Engineer: The target is a bacterial IPT/TIG domain-containing protein, possibly just one domain of it.

Target sequence: MRKLAATIVIMLIASCGGSGLDPYPNDVPTHSPPLITRIDPESASPGDTVTIYGLGYSIIPAYNLVTFGSVSAVADSYDFLDPGSDGEFEILTVVIPDDVEAGINPVMVTVHRITSNDDVSIDIIP

Starting binder: SEKLRRLRIKRMMLQIILSKLQYEYENTSDGEWAAELFAKIMRVTAKLIQVQAEIEAEEAANQ

Folding the sequences together gives this model.
């Protein structure tokens, strides 16, 4: 009942949307890498939560693998920016793993085996 | 115009996000997760309505 009522509302509003060919609806760019535009804060310590801004992330937090240098963790949350900012439409939060080396570490996001740009970094403070 | 181009890109990106959310909503049996997805669907839908109105206003202004 609740899903049916919500589906009707969504179909009425989303009728201006497109369709797709991959396992997600047609609008998911599974053929392009996820993108990182920035990380906030730009310096943090193991155990801290950071926010990763960009595009191409999975709605399911655990499907977003975040790599700090050579150490990885899955994201804790996914959201989109409200009301949506130019260029930075999606966010992930993740806890910095305990064993990340101090200093400048490149950060990458891997979604469905596609890895993001590696030119955004975080300064890890012991 | 640059403003209209940015608005159309924003609409496209929000439509992509809506499609991802709708897919996950239709495929989950977890009621609490479904409620979280539904709340996001409502937020992105409201923003799409707002962005569409801004596009139409900008199109009228560029006549």
């Amino acid at each position: 009942m609740r899903k049916l009522a919500a589906t009707i509302v969504i179909m009425l509003i989303a009728s201006c949307g497109g369709s797709g060919l991959d396992p997600y609806p047609n609008d998911v760019p599974t053929h392009s890498p996820p993108l990182i535009t920035r990380i906030d804060p730009e310096s943090a310590s193991p155990g801290d939560t950071v926010t990763i801004y960009g595009l191409g992330y999975s709605i399911i937090p655990a499907y977003n693998l975040v790599t700090f240098g050579s150490v990885s963790a899955v994201a804790d949350s996914y959201d989109f920016l409200d009301p949506g900012s130019d260029g930075e439409f999606e966010i992930l939060t993740v806890v910095i793993p305990d064993d990340v080396e101090a200093g400048i570490n490149p950060v990458m996001v891997t979604v469905h085996r596609i890895t993001s740009n590696d030119d955004v970094s975080i300064d890890i403070i012991p | 115009s640059e403003k209209l181009r940015r608005l159309r890109i924003k609409r496209m990106m929000l439509q992509i996000i809506l499609s991802k959310l709708q897919y996950e909503y239709e495929n989950t049996s977890d009621g609490e997760w479904a409620a979280e997805l539904f709340a996001k669907i409502m937020r992105v839908t409201a923003k799409l309505i707002q962005v569409q109105a801004e596009i139409e206003a900008e199109e009228a202004a560029n006549q």

Where is the site?

Analyst: It spans the target's N-terminal helix, loop residues including I59, I60 and F89, and strand residues Y78, D79, F80 and E90. The binder meets it with two helices joined by a loop. Every structure and binding outcome here is a computed estimate, plausible but unmeasured.

Engineer: Each round makes swaps in the template, the best binder so far. Would A34L be worth keeping for predicted binding?

Analyst: Not especially; predicted binding barely changes. A34, in the binder's second helix, only grazes the target's R2. Leucine finds no lasting partner and the pose shifts, so the template stays.

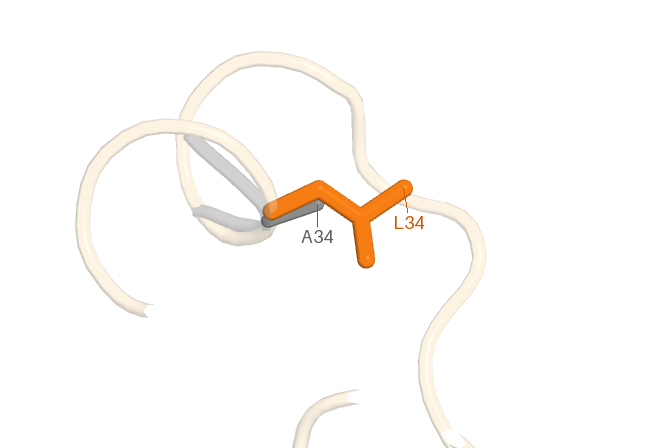
A34L, with the old binder laid onto the new pose and no target residue near enough to draw; close-ups show old side chains gray, new ones orange and target residues blue. Throughout, dashed lines are the polar contacts of just the one model drawn; some don't hold up in repeat predictions, and the text doesn't count them.

Engineer: Is Q22V expected to improve binding, or is it a liability?

Analyst: Neither; it's neutral in the prediction. Q22, in the first helix, rests against the target's I10, which the shorter valine hardly reaches. That contact seems to count for little, and Q22 stays.

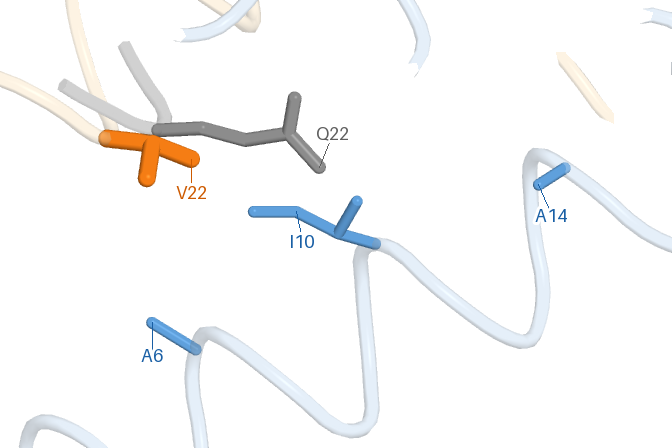
Q22V with the target's A6, I10 and A14.

Engineer: Does L14Y weaken predicted binding?

Analyst: No, it's predicted to strengthen it. L14, in the first helix, has no consistent target contact. Tyrosine lays its ring against the target's F89 and hydrogen-bonds to the backbone of target L81. Its longer reach and polar tip probably put an idle position to work. L14Y enters the template.

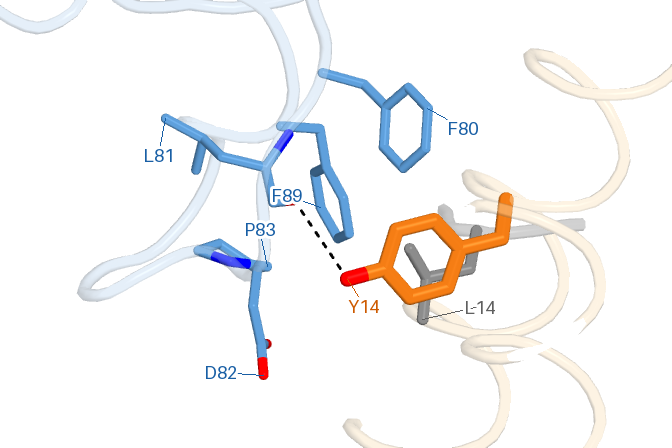
L14Y with the target's F80, L81, D82, P83 and F89.

Engineer: Would Y23E+S29N be worth adopting?

Analyst: No, predicted binding falls sharply, and the binder takes a different pose. Neither Y23 in the first helix nor S29 in the loop holds the target beforehand. Afterwards E23 still doesn't, and N29 just brushes the target's T30. These contacts don't explain the loss, and neither swap can be singled out.

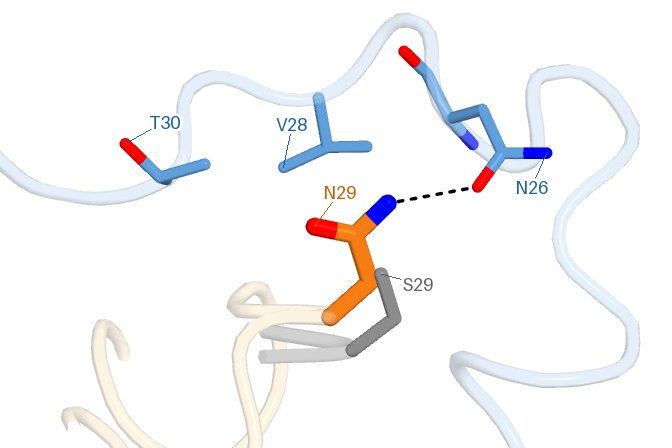
S29N, with the old binder laid onto the new pose, beside the target's N26, V28 and T30.

Engineer: Is I17F a predicted gain or a liability?

Analyst: A large liability, as modelled. I17, in the first helix, sits against the target's F80 and E90. With phenylalanine, the binder has no reliable placement. The rigid ring may be too bulky for the space available, so I17 stays.

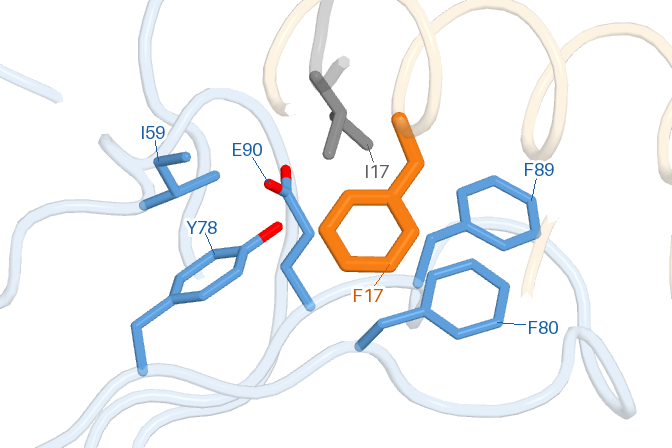
I17F with the target's I59, Y78, F80, F89 and E90.

Engineer: Is R43N expected to weaken binding?

Analyst: Yes, greatly, in the prediction. R43, in the second helix, forms a salt bridge with the target's D79, hydrogen-bonds to the backbone of target F80 and lies against that residue. The short, neutral asparagine keeps only the packing.

The pose shifts. Binder K40 trades its packing against target Y78 and D79 for a salt bridge to D79, binder K47 meets F80, and binder Q22 leaves target I10. The substitute bridge apparently cannot make up for arginine.

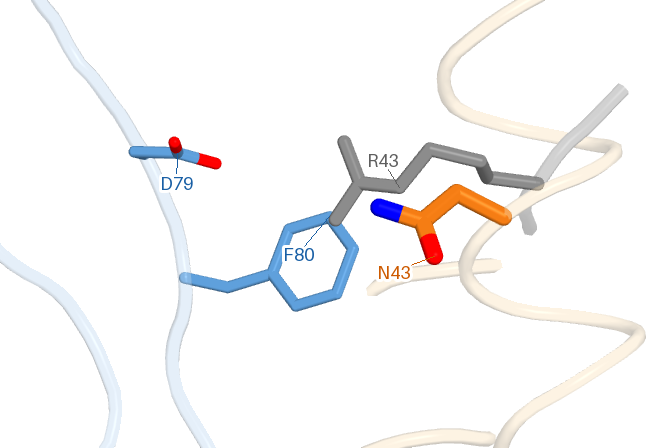
R43N with the target's D79 and F80.

Engineer: Would R43K+T45Q be worth keeping?

Analyst: No, computed binding declines steeply. Lysine retains the positive charge and still touches the target's F80, but loses the salt bridge and backbone hydrogen bond. Along the same helix, T45 grazes target I13, while Q45 has no stable partner. The pose shifts, and binder Q22 again leaves target I10. T45Q may share the blame, but arginine's broad, multi-donor tip seems to offer more than charge.

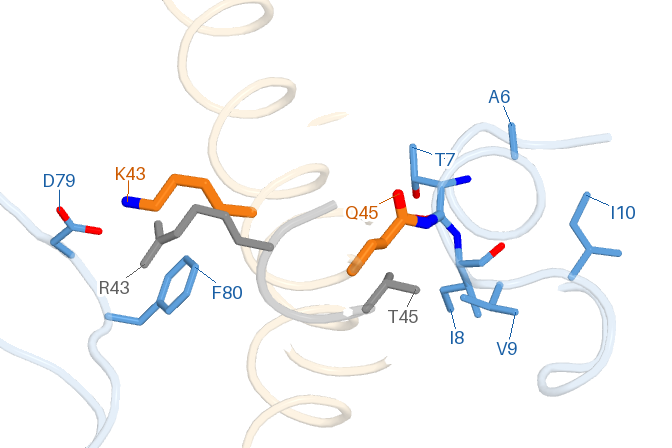
R43K+T45Q with the target's A6, T7, I8, V9, I10, D79 and F80.

Engineer: Does E24K+K40H help predicted binding, or hurt it?

Analyst: It hurts badly in the prediction. E24, in the first helix, lies against the target's I59 and I60, and K40, in the second, runs along target Y78, D79 and F80. Reversing one charge and replacing a flexible lysine with a ring leaves no trustworthy pose. Either swap could be responsible, and both are dropped.

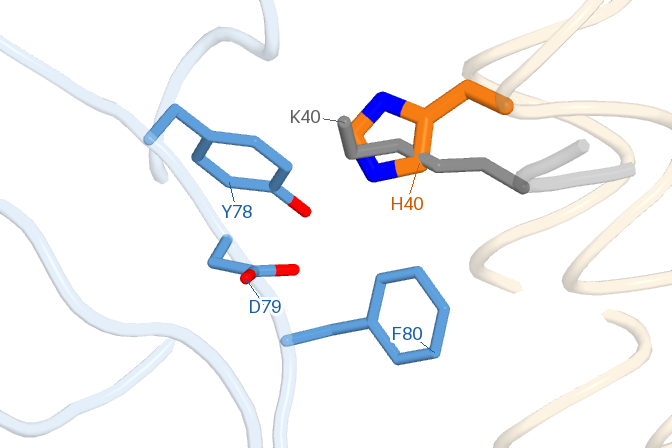
K40H with the target's Y78, D79 and F80.

Engineer: Does L18P weaken modelled binding?

Analyst: Yes, severely; no dependable pose is predicted. L18 makes no lasting target contact, but it lies within the first helix. Proline lacks the backbone NH that a helix needs, so it probably distorts the support for neighbors I17 and K20.

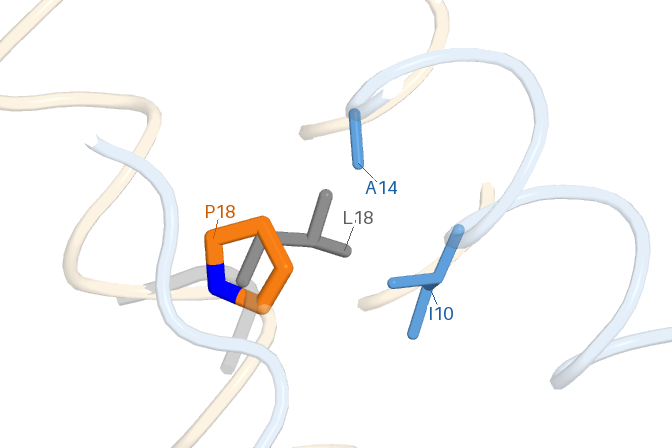
L18P with the target's I10 and A14.

Engineer: If S19A were adopted, would it pay off?

Analyst: Not especially; expected binding hardly moves, although the pose shifts. Neither serine nor alanine at this first-helix position engages the target steadily, so the hydroxyl looks dispensable. The template keeps S19.

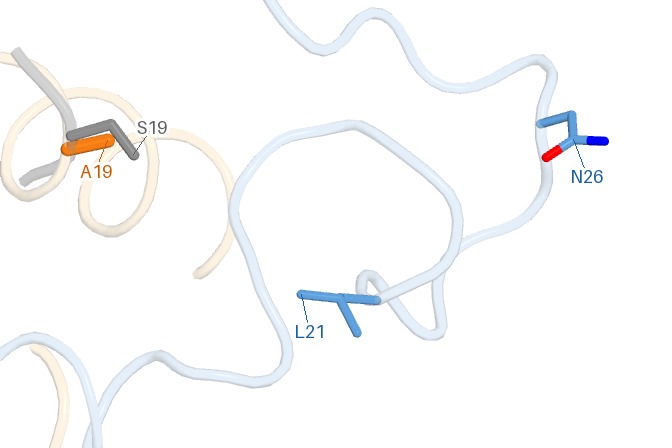
S19A with the target's L21 and N26.

Engineer: Is L18A+R43L an expected improvement or a liability?

Analyst: A major predicted liability. Position 18 stays out of steady contact. Leucine at 43 cannot make arginine's polar bonds and scarcely reaches the target's F80. As the pose shifts, binder K40 comes off target Y78 and D79, and binder K47 loses its salt bridge to target D82. This fits the other R43 replacements, though L18A may contribute.

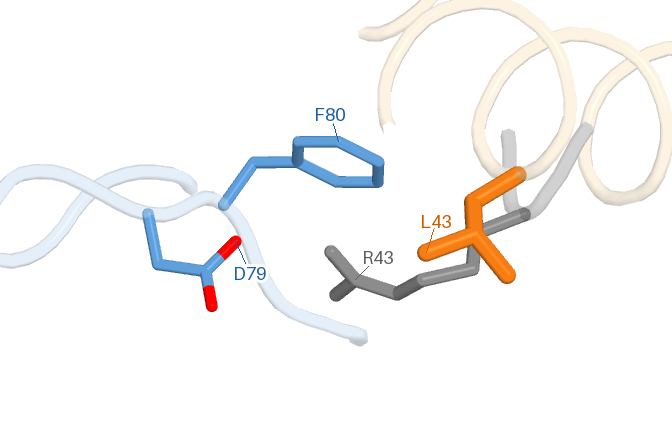
R43L with the target's D79 and F80.

Engineer: Does I17F+V44A weaken predicted binding?

Analyst: Yes, it's predicted to, though less than I17F alone. F17 now settles against the target's Y78, F80 and F89, without isoleucine's contact to E90. In the second helix, A44 touches target F80 as valine does, and its smaller size may leave room for the ring.

Binder Y14 switches its hydrogen bond from target L81 to D82, and binder L48 reaches target L21. However, binder K10 and K20 lose their packing against target F89 and I59, respectively. The pair is dropped.

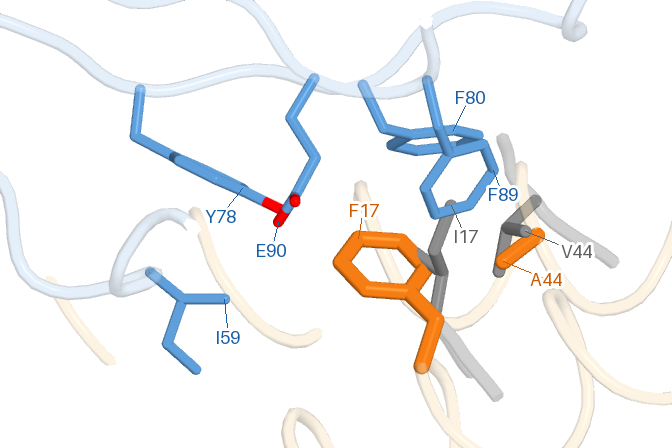
I17F+V44A with the target's I59, Y78, F80, F89 and E90.

Engineer: Would I9Y+W33F be worth keeping?

Analyst: Yes, predicted binding improves. I9, early in the first helix, has no regular partner, whereas tyrosine reaches the target's F89. In the second helix, W33 lies against target I59, and the smaller phenylalanine lies against I60 instead. Both rings suit these hydrophobic surfaces, but neither swap is tested alone, so the credit belongs to the pair. Both join L14Y in the template.

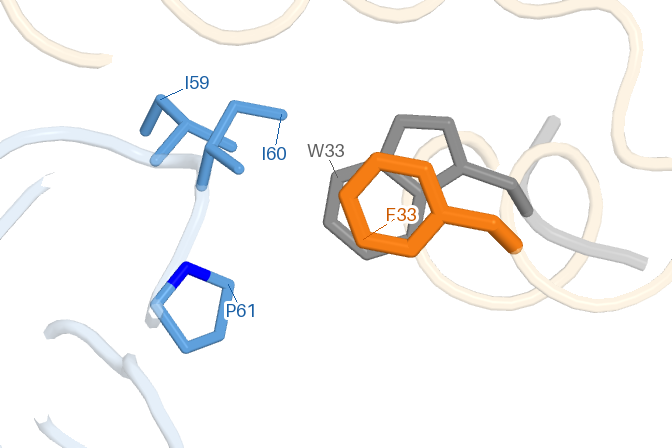
W33F with the target's I59, I60 and P61.

Engineer: Does T28D+V44T improve computed binding, or set it back?

Analyst: It sets predicted binding far back, leaving no credible pose. In this template, the backbone of loop residue T28 hydrogen-bonds to the target's R2, and V44 rests on target F80. Aspartate might alter the loop's shape, while threonine puts a hydroxyl beside an aromatic ring. This round alone cannot separate the two.

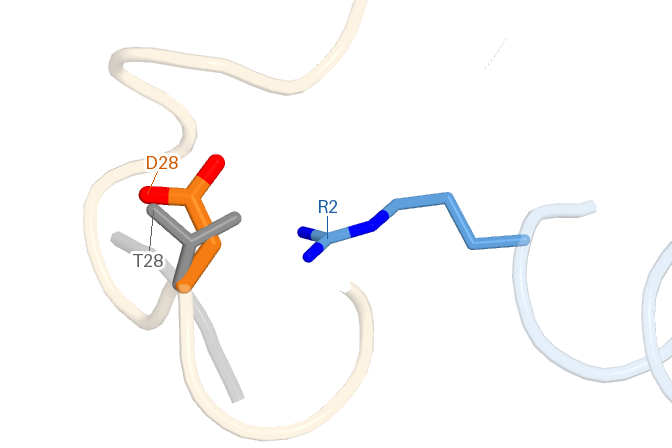
T28D beside the target's R2, with the variant laid onto the earlier design's pose.

Engineer: Does V44T by itself weaken predicted binding?

Analyst: Yes, though the predicted loss is smaller. Threonine is about valine's size, yet it only skims the target's F80, and binder K10 loses contact with target P83. Polarity is the likely problem. The comparison also suggests that T28D adds harm of its own in the pair. V44 stays.

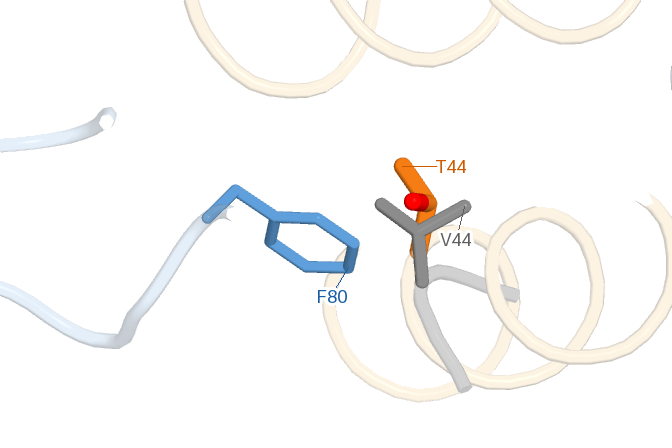
V44T with the target's F80.

Engineer: Would Y25E be worth adopting?

Analyst: Not especially; modelled binding is about level. Y25, in the first helix, leans on the target's R2, and glutamate forms a salt bridge with it instead. But the pose shifts and binder T28 loses its backbone bond to R2. The gain and losses may cancel, so Y25 stays.

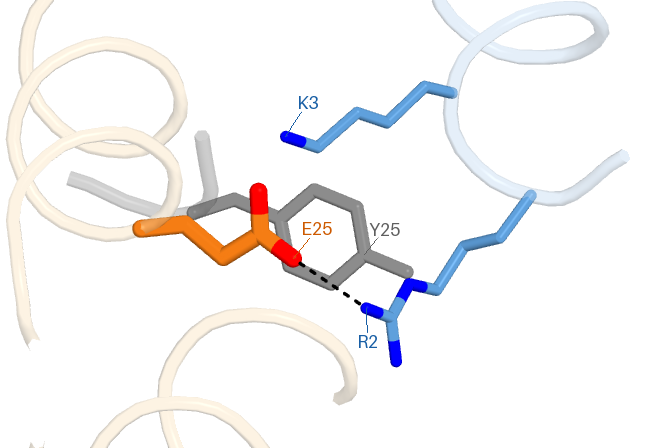
Y25E with the target's R2 and K3.

Engineer: Is K20T+Y25E a predicted help or a liability?

Analyst: A serious liability in the prediction. K20, in the first helix, hydrogen-bonds to the backbone of the target's Y57, forms a salt bridge with its E90 and lies along its I59. Short, uncharged threonine keeps only the I59 contact.

E25 now merely brushes target K3, binder Y14 leaves target F80, and binder T28 loses its bond to target R2. Since Y25E alone is neutral, losing lysine's reach and charge is the likely cause.

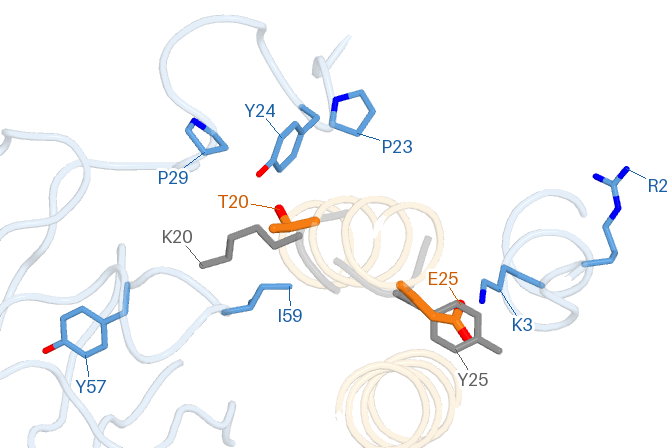
K20T+Y25E with the target's R2, K3, P23, Y24, P29, Y57 and I59.

Engineer: Is I16Q+V44L expected to weaken binding?

Analyst: No, predicted binding looks unaffected. Glutamine gives up the packing that I16, in the first helix, makes with the target's P29 and T30. Leucine keeps position 44 against target F80, consistent with a nonpolar preference there. Binder L21 and K47 also reach F80 as binder Y14 leaves it, and binder M42 meets target V9. These changes may offset each other, and the template stays.

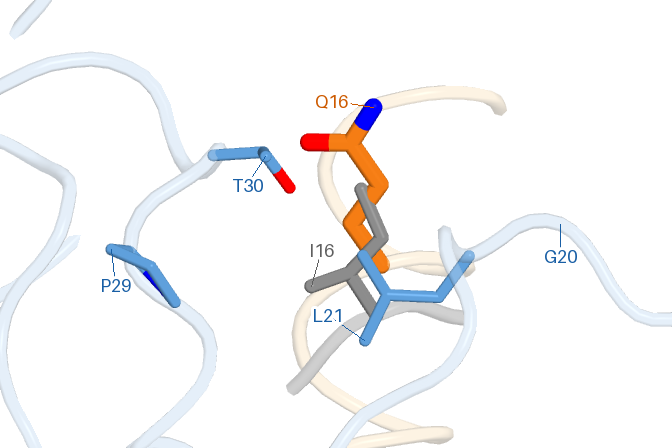
I16Q with the target's G20, L21, P29 and T30.

Engineer: Would A34V be worth keeping?

Analyst: Not especially; computed binding stays much the same. In this template A34 already rests against the target's R2, and valine does likewise. As with leucine earlier, extra bulk seems to add nothing, so A34 stays.

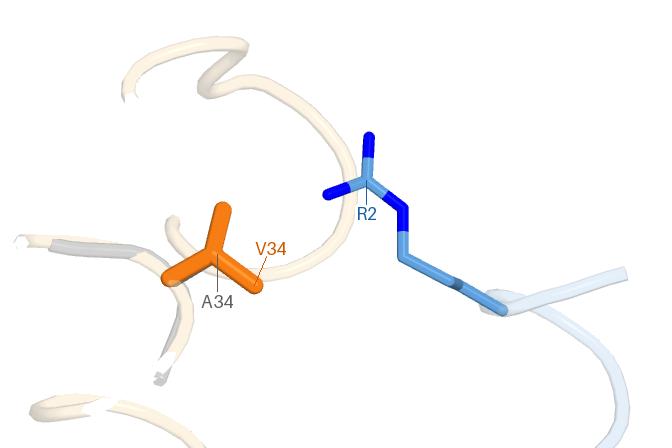
A34V with the target's R2.

Engineer: Which design comes out best overall?

Analyst: The one carrying I9Y+L14Y+W33F. It is predicted to bind far better than the start, with a confidently modelled interface. In it, binder Y14 packs against the target's F80 and F89 and hydrogen-bonds to D82.

Its sequence: SEKLRRLRYKRMMYQIILSKLQYEYENTSDGEFAAELFAKIMRVTAKLIQVQAEIEAEEAANQ

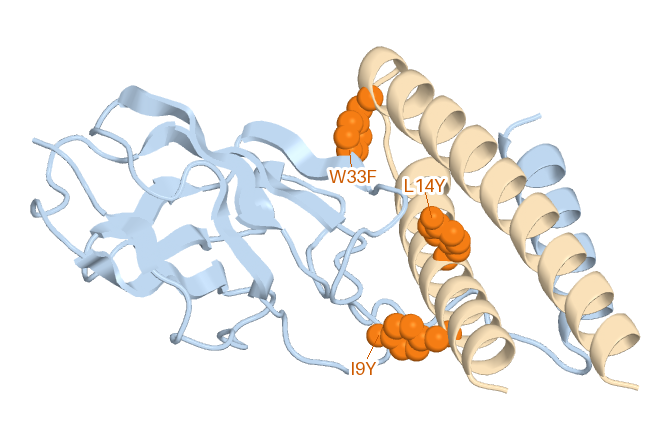
The whole final complex, with the target pale blue, the binder pale orange and side chains that differ from the start as orange spheres.

Engineer: So what does this target want from a binder?

Analyst: The predictions favor hydrophobic cover for the target's F80 and F89, combined with long, positive side chains for its nearby acids. On the binder, that means tyrosine at 14, isoleucine at 17 and a nonpolar residue such as valine at 44. Lysine at 20 reaches the target's E90 and Y57 backbone, and arginine at 43 reaches its D79 and F80 backbone. Binder Y9 and F33 are favored as a pair, covering target F89 and I60.

Binder positions 19, 22, 25 and 34 tolerate the single swaps tried, without predicted gain. The predictions argue against shortening K20, replacing R43 even with lysine, or placing phenylalanine at 17, threonine at 44 or proline at 18. They also disfavor Y23E+S29N, E24K+K40H and T28D alongside V44T.